Interviewer: Let's open on the surface the binder covers. The target is an Arm DNA-binding domain-containing protein from Mycobacteriales, possibly a single domain of it, and the binder is a nanobody. Residues are numbered sequentially along each chain, so nanobody positions may differ from antibody schemes.
Target: MATINKYETSSGTTLYRVRYRTPDHRQTDKRGFKTKRDAEAFAATVEVSKLRGEYVAPADARVTVGELGPAWLERQRGHLKPSGYNVMEAAWRLRVEPRWGRVAIGDIKPTAVQQWIAEIGRGTETAKPAGASVVKRTHYVLSRILADAVRDNLIARNAAVGASLPRTKRKPPVYLTHEQGSRPKVGVKAPVGSQLRG
Starting nanobody: QVQLVETGGGLVQPGGSLKLSCAASGSTDSIRAMGWYRQAPGKQRELVATMGKYGGGNSEDSVKGRFTISRDNAKNTVYLQMNSLKPEDTAVYYCNARARYGSFTDYWGQGTQVTVSS

Predicted complex (target, then binder):
């Protein structure tokens, strides 16, 4: 059962705190409520979220992207080729960490993510436009860090989901004919219009 | 600082079940999440399921409906109930813990082999 107590700051201001138990039965509190009504609303929200299995500790949403990114990158080492790891590390170091590293994961808004993506692609006064593949990799890094935070119950939503991203073009493949090397199967006798052009 | 010990692996026929356990010891109050990864021969390690300290578990799409993660907070242990096992589930299963010491750090167990064959 949550309890609400008033207390006074060193400056004489009356505030309220809510003491409650986490789902793993440890005591904790949240302080700084200006009214008893706000404290009661928070206490009710905690109890409902515990009953639904949706509790997220208030302090966990204050974790920054900078605190999560390095561990996320190390996990990528276990399944990426060195070149794939290097491009993810560069996107983190050059673009994700400078913008988001000191930002709490609970404070990230979808509109801010969309604005950031647009700025990377368009360029700024101090940075040249980035190509579509750079924009996509950069967004991917932030989105995956936040997805892990959702899975770990640090926050409820991934603010990077649904961002509009530029399309990436792929280069056409180059191949040798074997007749060429490895060629299409023999047996096509159709008129010429089906041959490749270099 | 955090040590993880997996148990419960073994050989099982297709369609069978196994329950993996991962017990955490050491600085367990710092743990914010635990999970299971697997690595099949010749393949990259992949996430299977995770569980946050205060939340319910999440299983990845490839195993959703068949594998369920759960925990016993009193024992600092997470479990992976694996049902309807298929040969493609054959892998070494690794326990992971994400703990916070200023920044997040991953801890890994040694792994336990699961083999599904007839």
What does that surface look like?

Designer: It is mostly helical, with a strand and several loops at its edges, and it is rich in charge. The target's acids D60, E67, D148 and D152 sit among its bases R26, R75 and R151, with a greasier patch around V63, L68 and L154. The starting nanobody answers charge with charge. In CDR1, R32 pairs with D60. In CDR3, R98 pairs with D148 and D152, R100 with E67, and D106 with R75, while F104 covers the greasy patch. In CDR2, Y54 lies on T22, P23, D24, Y55 and A57. Nobody has measured binding here: the structures and the effects of every change are computed by a structure prediction model.

Interviewer: Take T50P first, in CDR2. T50 sits near the target's R151 and D152. What does proline do?

Designer: It is expected to be a much weaker binder, so the starting design remains the current lead. T50 makes only slight contact with R151 and D152, and with P50 the model no longer settles on a placement. Such small contacts don't explain so large a loss. Proline's stiffer backbone may be part of it, but that is an inference.

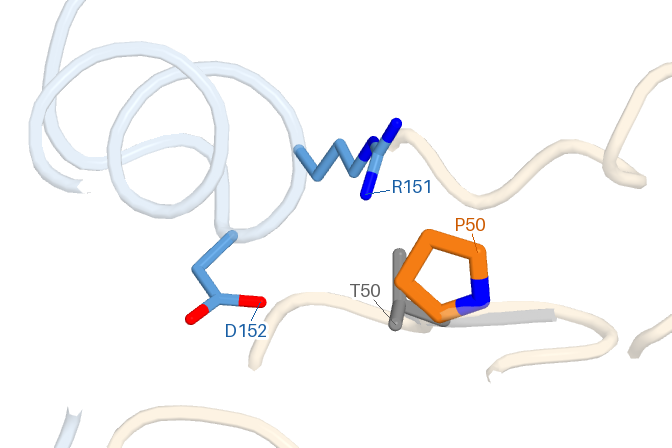
T50P laid onto the earlier design's pose, with the old side chain in gray, the new one in orange and the target's R151 and D152 in blue. Here and below, any dashes link polar atoms that lie close in one sampled model; the discussion ignores those that don't recur across predictions.

Interviewer: The next variant has two changes, G52H in CDR2 and R100M in CDR3. How does the pair do?

Designer: It strongly underperforms the current lead in silico and is set aside. Before the changes, G52 lies lightly against the target's R151, D152 and N153, and R100 forms a salt bridge with E67. Afterwards the model finds no dependable pose. Methionine carries no charge, so it can't replace the salt bridge, which may contribute. Still, the two changes arrive together, and this variant can't divide the blame.

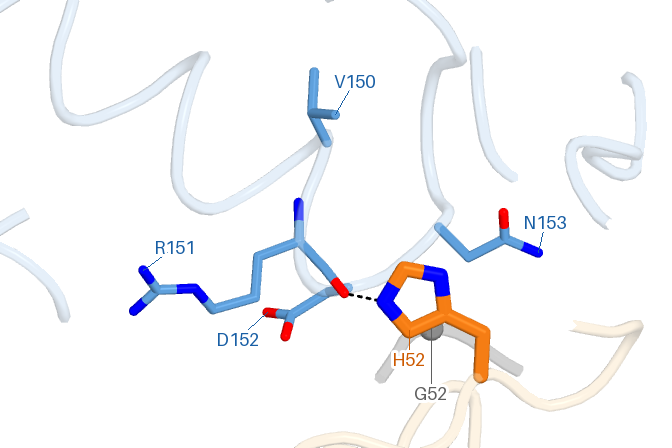
Close-up of G52H, from the variant that also carries R100M, with the target's V150, R151, D152 and N153.

Interviewer: Now R98S, in CDR3. That arginine faces two target acids, with the base R75 also close by. Does a small polar residue serve there?

Designer: Predicted binding is greatly reduced, and the lead stays put. R98 bridges to D148 and D152 and also lies against R75, despite the like charge. S98 keeps only a faint touch on D152. The likely reason is that serine is too short and has no positive charge to offer the acids.

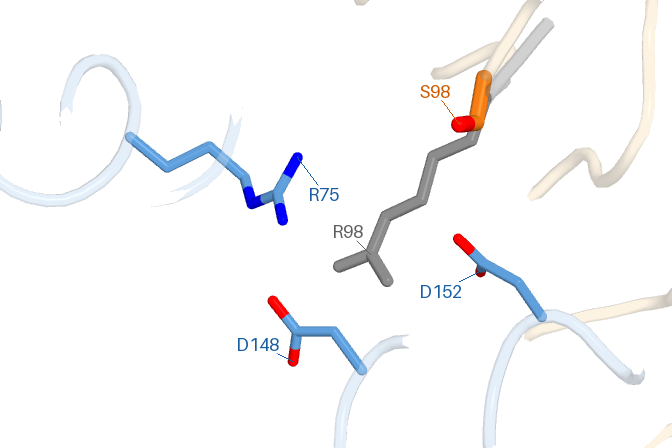
Close-up of R98S beside the target's R75, D148 and D152.

Interviewer: Back to CDR2 for G56P. G56 sits at the edge of the interface, near G53 and N153 of the target. What happens with proline here?

Designer: This one is predicted to be beneficial, by a plain margin, and becomes the current lead. P56 itself touches G53 and N153 as lightly as glycine did. Elsewhere, R100 now rests on V63 and F104 on E67, while R98 loses D148 but keeps its salt bridge with D152. These mixed shifts don't clearly explain the gain. A stiffer loop is one possibility, no more.

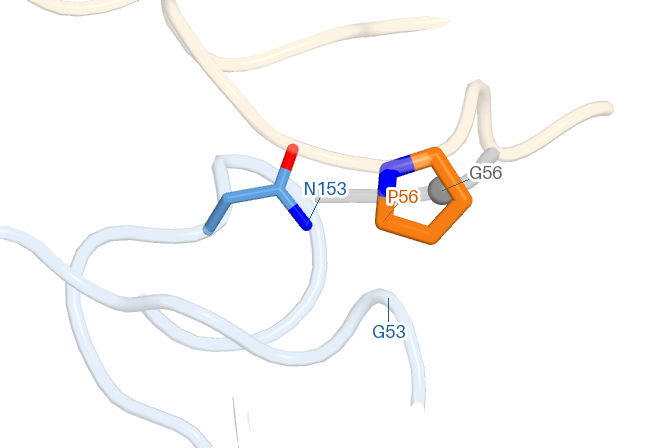
Close-up of G56P near the target's G53 and N153.

Interviewer: On top of G56P, a variant pairs R32S in CDR1 with Y54I in CDR2. What becomes of the interface?

Designer: It is far less likely to bind, by the model, so G56P remains the lead. R32 held D60 through a salt bridge, and Y54 covered T22, P23, D24, Y55 and A57. In the new model the nanobody moves to another part of the target, where S32 lies near R93, E97 and P98, and I54 sits against L94 and R95. Serine can't supply the charge that paired with D60, which may loosen the original placement. With both changes made at once, neither can be singled out.

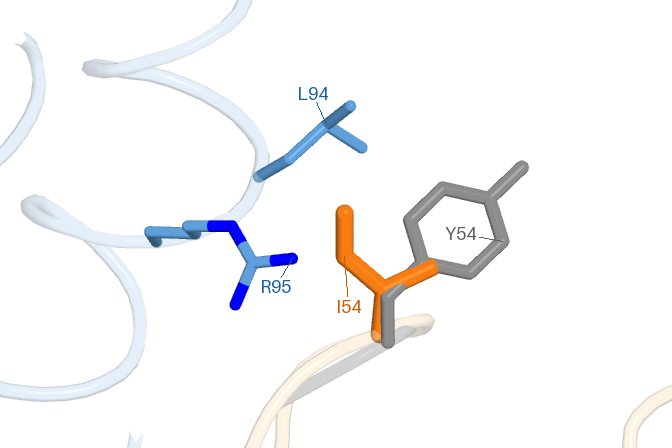
Y54I, from the variant that also carries R32S, with the old binder laid onto the new pose and the target's L94 and R95 shown.

Interviewer: Next come M51S in CDR2 and R100W in CDR3, again together. M51 grazes D152 and N153, and R100 reaches V63 and E67. Can tryptophan take over from arginine?

Designer: The model gives no sign of it: the variant is expected to be a much weaker binder, and the lead is unchanged. R100 had both a salt bridge with E67 and contact with V63, whereas W100 and S51 appear in no trustworthy pose. Tryptophan is large and aromatic but uncharged, so it can't answer E67's negative charge. That is a plausible factor, though M51S may matter as well.

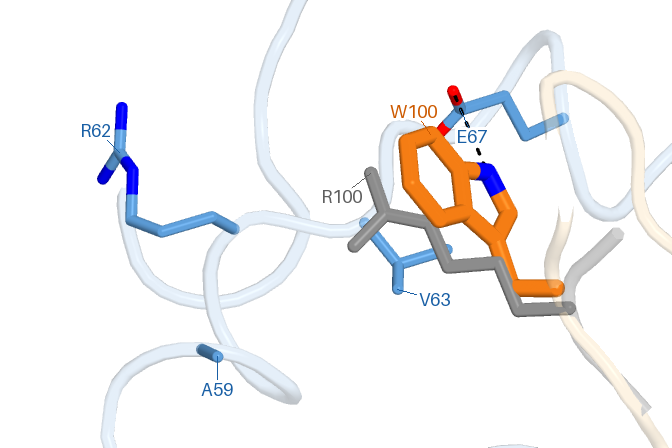
Close-up of R100W, from the variant that also carries M51S, with the target's A59, R62, V63 and E67.

Interviewer: D106P is next, late in CDR3, where the aspartate meets the target's R75. What is the result?

Designer: It is predicted to be strongly deleterious, and the lead holds. D106 rests on R75 and forms a salt bridge with it. With P106, the placement is no longer predicted with confidence. Proline has no negative charge to offer R75, which probably explains at least part of the loss.

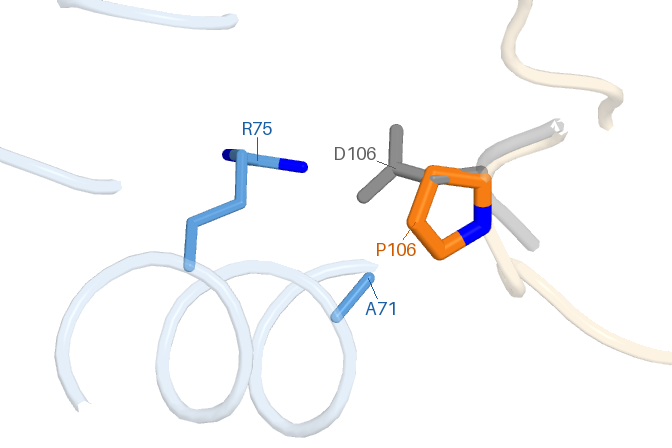
D106P laid onto the earlier design's pose, with the target's A71 and R75.

Interviewer: G102R puts a large, positive side chain in CDR3, near the target's E67. Does it find a partner?

Designer: Predicted binding is essentially unchanged, and the variant is not carried forward. G102 only brushes E67, and so does R102. An arginine could in principle pair with an acid, but no salt bridge is modelled here, which fits the flat result.

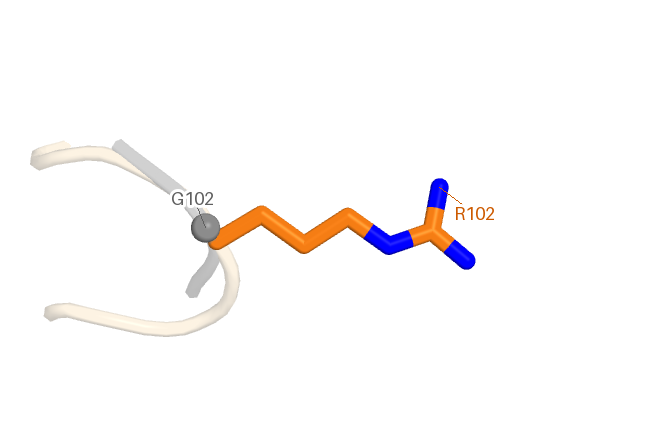
Close-up of G102R on the nanobody, with no target residue close enough to be drawn.

Interviewer: R98 comes up again, this time as R98L. Leucine has some bulk but no charge. Is bulk enough?

Designer: It seems not: the variant underperforms the current lead in silico, clearly though not drastically, and is dropped. In the lead, R98 lies on R75 and D152 and forms a salt bridge with D152. L98 makes only slight contact with either. A greasy side chain can't replace the positive charge facing D152, which is the likeliest reason.

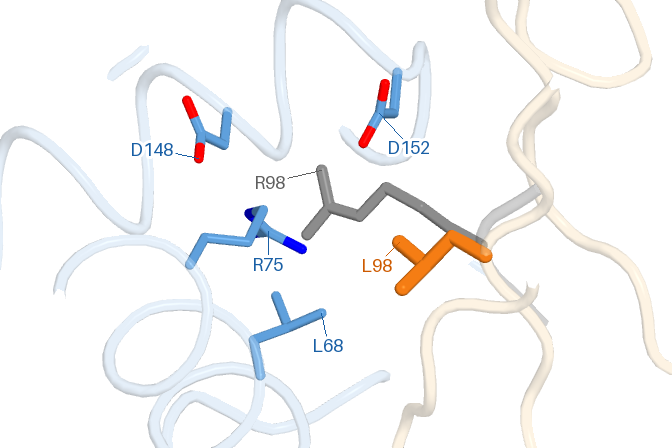
Close-up of R98L with the target's L68, R75, D148 and D152.

Interviewer: G55K changes a CDR2 glycine that lies close to N153 on the target. What does a long, charged side chain do?

Designer: It makes the design a much weaker binder by prediction, so G56P stays in front. K55 does gain contact with N153, including a hydrogen bond from its own backbone, and R32 reaches L154. But the whole pose shifts. G52 loses its backbone hydrogen bond to N153, N58 loses the one to R151's backbone, and F104 loses its backbone pairing with E67. Lysine's size may be what forces the move.

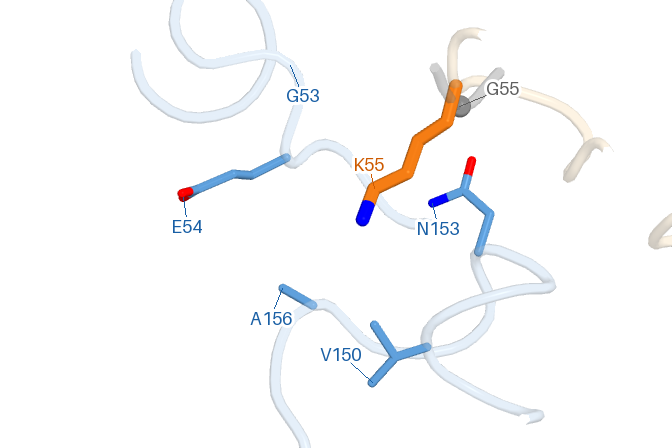
Close-up of G55K with the target's G53, E54, V150, N153 and A156.

Interviewer: Y54M now tests the CDR2 tyrosine by itself. Methionine is flexible and greasy. Does it cover the same ground?

Designer: Only partly, and it is expected to be a weaker binder, by a plain margin. The lead keeps its tyrosine. Y54 spreads over T22, P23, D24, Y55 and A57, while M54 keeps only T22 and Y55. The smaller contact area is a reasonable but tentative explanation.

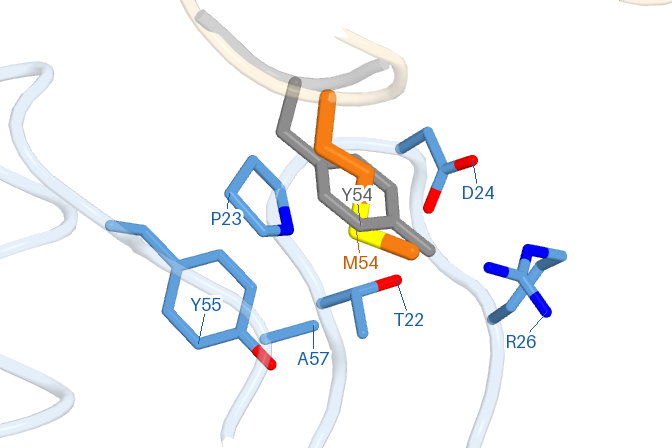
Close-up of Y54M with the target's T22, P23, D24, R26, Y55 and A57.

Interviewer: Another CDR3 pair follows, R98T with S103G. R98 faces D152, and S103 sits by E67. How does this variant fare?

Designer: It is less likely to bind, by the model, and the lead is kept. T98 barely reaches R75 and has lost the salt bridge with D152. G103 loses the hydrogen bond that the serine's side chain made to E67's backbone, as glycine has no side chain to make it. G55 gains a backbone hydrogen bond to N153, but Y54 comes off A57. Both changes remove a polar contact, so their shares can't be separated.

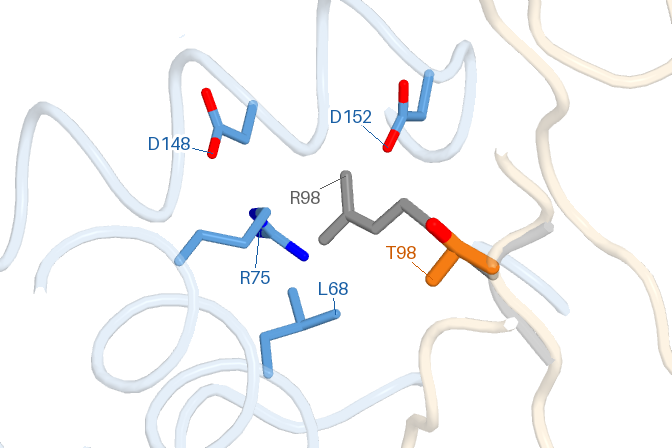
Close-up of R98T, from the variant that also carries S103G, with the target's L68, R75, D148 and D152.

Interviewer: Y54F keeps the aromatic ring and removes only the hydroxyl. Does that hydroxyl matter?

Designer: Apparently little: the change is predicted to be neutral, and the lead stays as it is. F54 lies on the same five target residues as Y54, namely T22, P23, D24, Y55 and A57. With the ring's contacts intact, a level result is unsurprising.

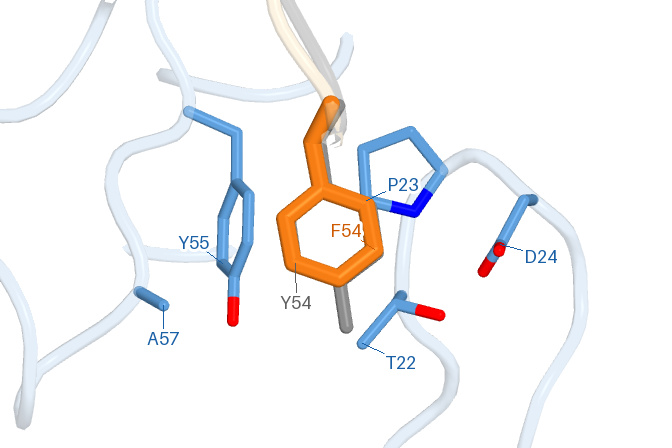
Close-up of Y54F with the target's T22, P23, D24, Y55 and A57.

Interviewer: And Y54V, which swaps the ring for a small, greasy side chain?

Designer: Predicted binding is again about the same, so nothing is carried forward. That is harder to read, because V54 keeps only Y55 of the five contacts. The framework's W108 now rests on R75, which may compensate. Even so, the contacts don't explain why valine holds level when methionine, which keeps more of them, does not.

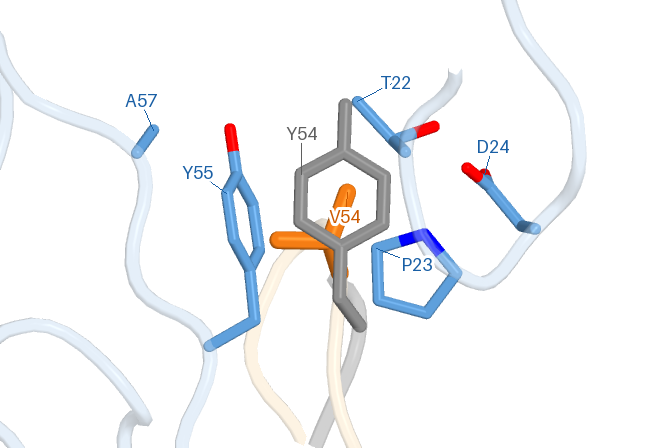
Close-up of Y54V with the target's T22, P23, D24, Y55 and A57.

Interviewer: R100I changes the CDR3 arginine with no companion change. What does that isolate?

Designer: It isolates a large predicted loss: the variant is expected to bind far more weakly, and the lead remains. R100 had its salt bridge with E67 and its contact with V63. I100 lies against E67 but can't pair with its charge, and that is the probable cause. The pose also shifts, costing T50 its hydrogen bond to D152, N58 its bond to R151's backbone, and Y54 its contact with A57.

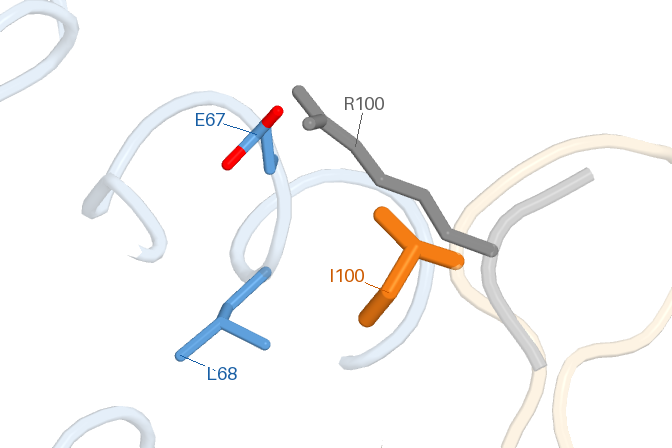
R100I, with the old binder laid onto the new pose and the target's E67 and L68 shown.

Interviewer: P56H revisits the CDR2 proline that the lead carries. What does histidine do at that spot?

Designer: It strongly underperforms the lead in silico, so P56 stays. H56 touches G53 and N153 as lightly as proline does, so the direct contacts explain nothing. The differences are nearby: the pose shifts, T50 loses R151 and D152, and G52 loses its backbone hydrogen bond to N153.

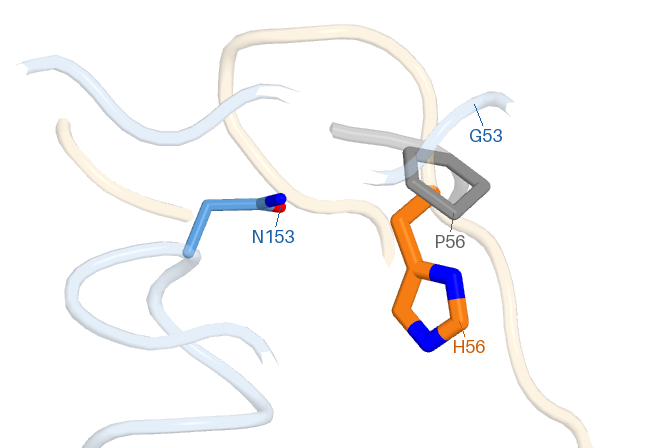
Close-up of P56H near the target's G53 and N153.

Interviewer: D106T puts a polar but uncharged side chain opposite R75. Is polarity sufficient?

Designer: Not according to the model, which predicts a strongly deleterious effect. The lead keeps D106. T106 still forms a hydrogen bond to R75, but the salt bridge is gone, and the missing negative charge is the likely reason. R32 gains contact with L154, while F104 loses its backbone pairing with E67.

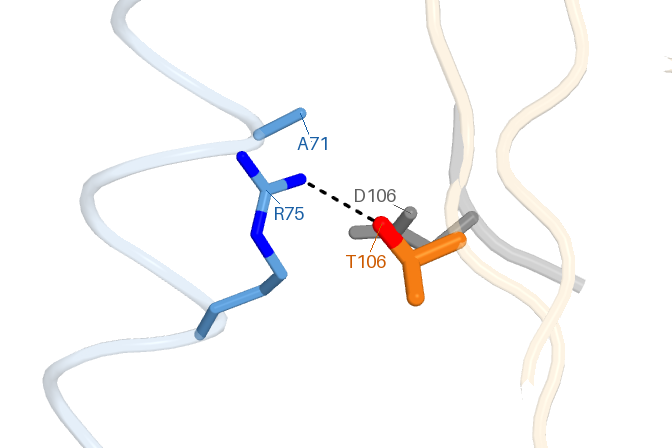
Close-up of D106T with the target's A71 and R75.

Interviewer: G52P in CDR2 comes together with G102R in CDR3. G52 uses its backbone to hydrogen-bond with D152 and N153. What happens when proline replaces it?

Designer: The variant outperforms the lead in silico, by a plain margin, and takes its place. P52 gives up those backbone hydrogen bonds but rests against D152 and N153. D29 gains a salt bridge with R26, and Y54 a backbone hydrogen bond to N153. There are losses too: T50's bond to D152, N58's to R151's backbone, and E60's salt bridge with R151. R102 still only brushes E67. Since G102R alone was neutral, G52P probably accounts for most of the gain, though G52P alone is untested.

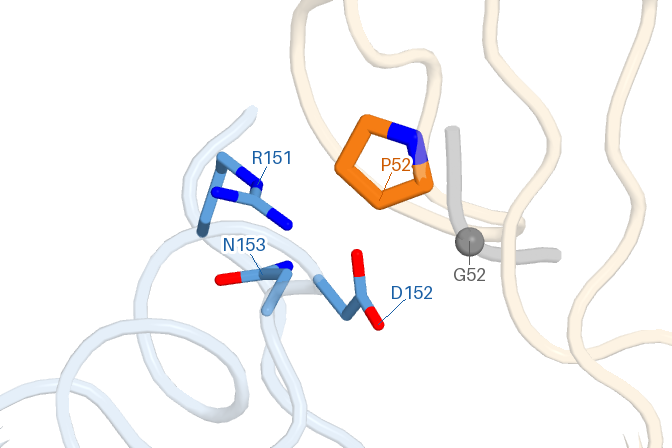
Close-up of G52P, from the variant that also carries G102R, with the target's R151, D152 and N153.

Interviewer: So where does the design end up?

Designer: This last lead is the overall best. It carries G52P, G56P and G102R, and is predicted to be a far stronger binder than the starting nanobody, with a confidently modelled interface.
Final nanobody: QVQLVETGGGLVQPGGSLKLSCAASGSTDSIRAMGWYRQAPGKQRELVATMPKYGPGNSEDSVKGRFTISRDNAKNTVYLQMNSLKPEDTAVYYCNARARYRSFTDYWGQGTQVTVSS

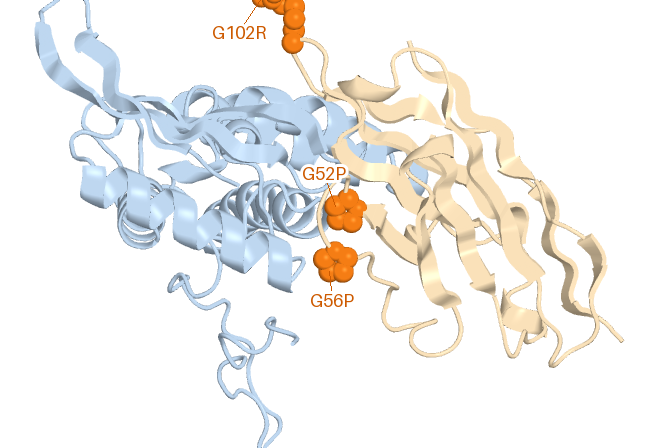
The whole final complex, with the target in pale blue, the nanobody in pale orange and the side chains that differ from the start as orange spheres.

Interviewer: What, then, does this target want from a binder?

Designer: The predictions favor matched charges above all. Position 100 wants a positive side chain for E67: isoleucine alone costs a great deal, and the methionine and tryptophan variants fail too, though each has a second change. Position 98 wants arginine for D152, since serine and leucine both lose, as does threonine alongside S103G. Position 106 wants a negative charge for R75, and threonine's polarity doesn't replace it.

Position 54 is more forgiving. Tyrosine, phenylalanine and valine come out level, methionine is worse, and isoleucine was seen only with R32S. In CDR2, proline is favored at 56 and probably at 52, but not at 50, so it is no general remedy. Lysine at 55 and histidine at 56 are best avoided, as both come with a shifted pose.

R32 on D60 and F104 on V63, L68 and L154 also look like anchors in the model. R32 was changed only alongside Y54, and F104 never, so their importance is inferred from contacts alone.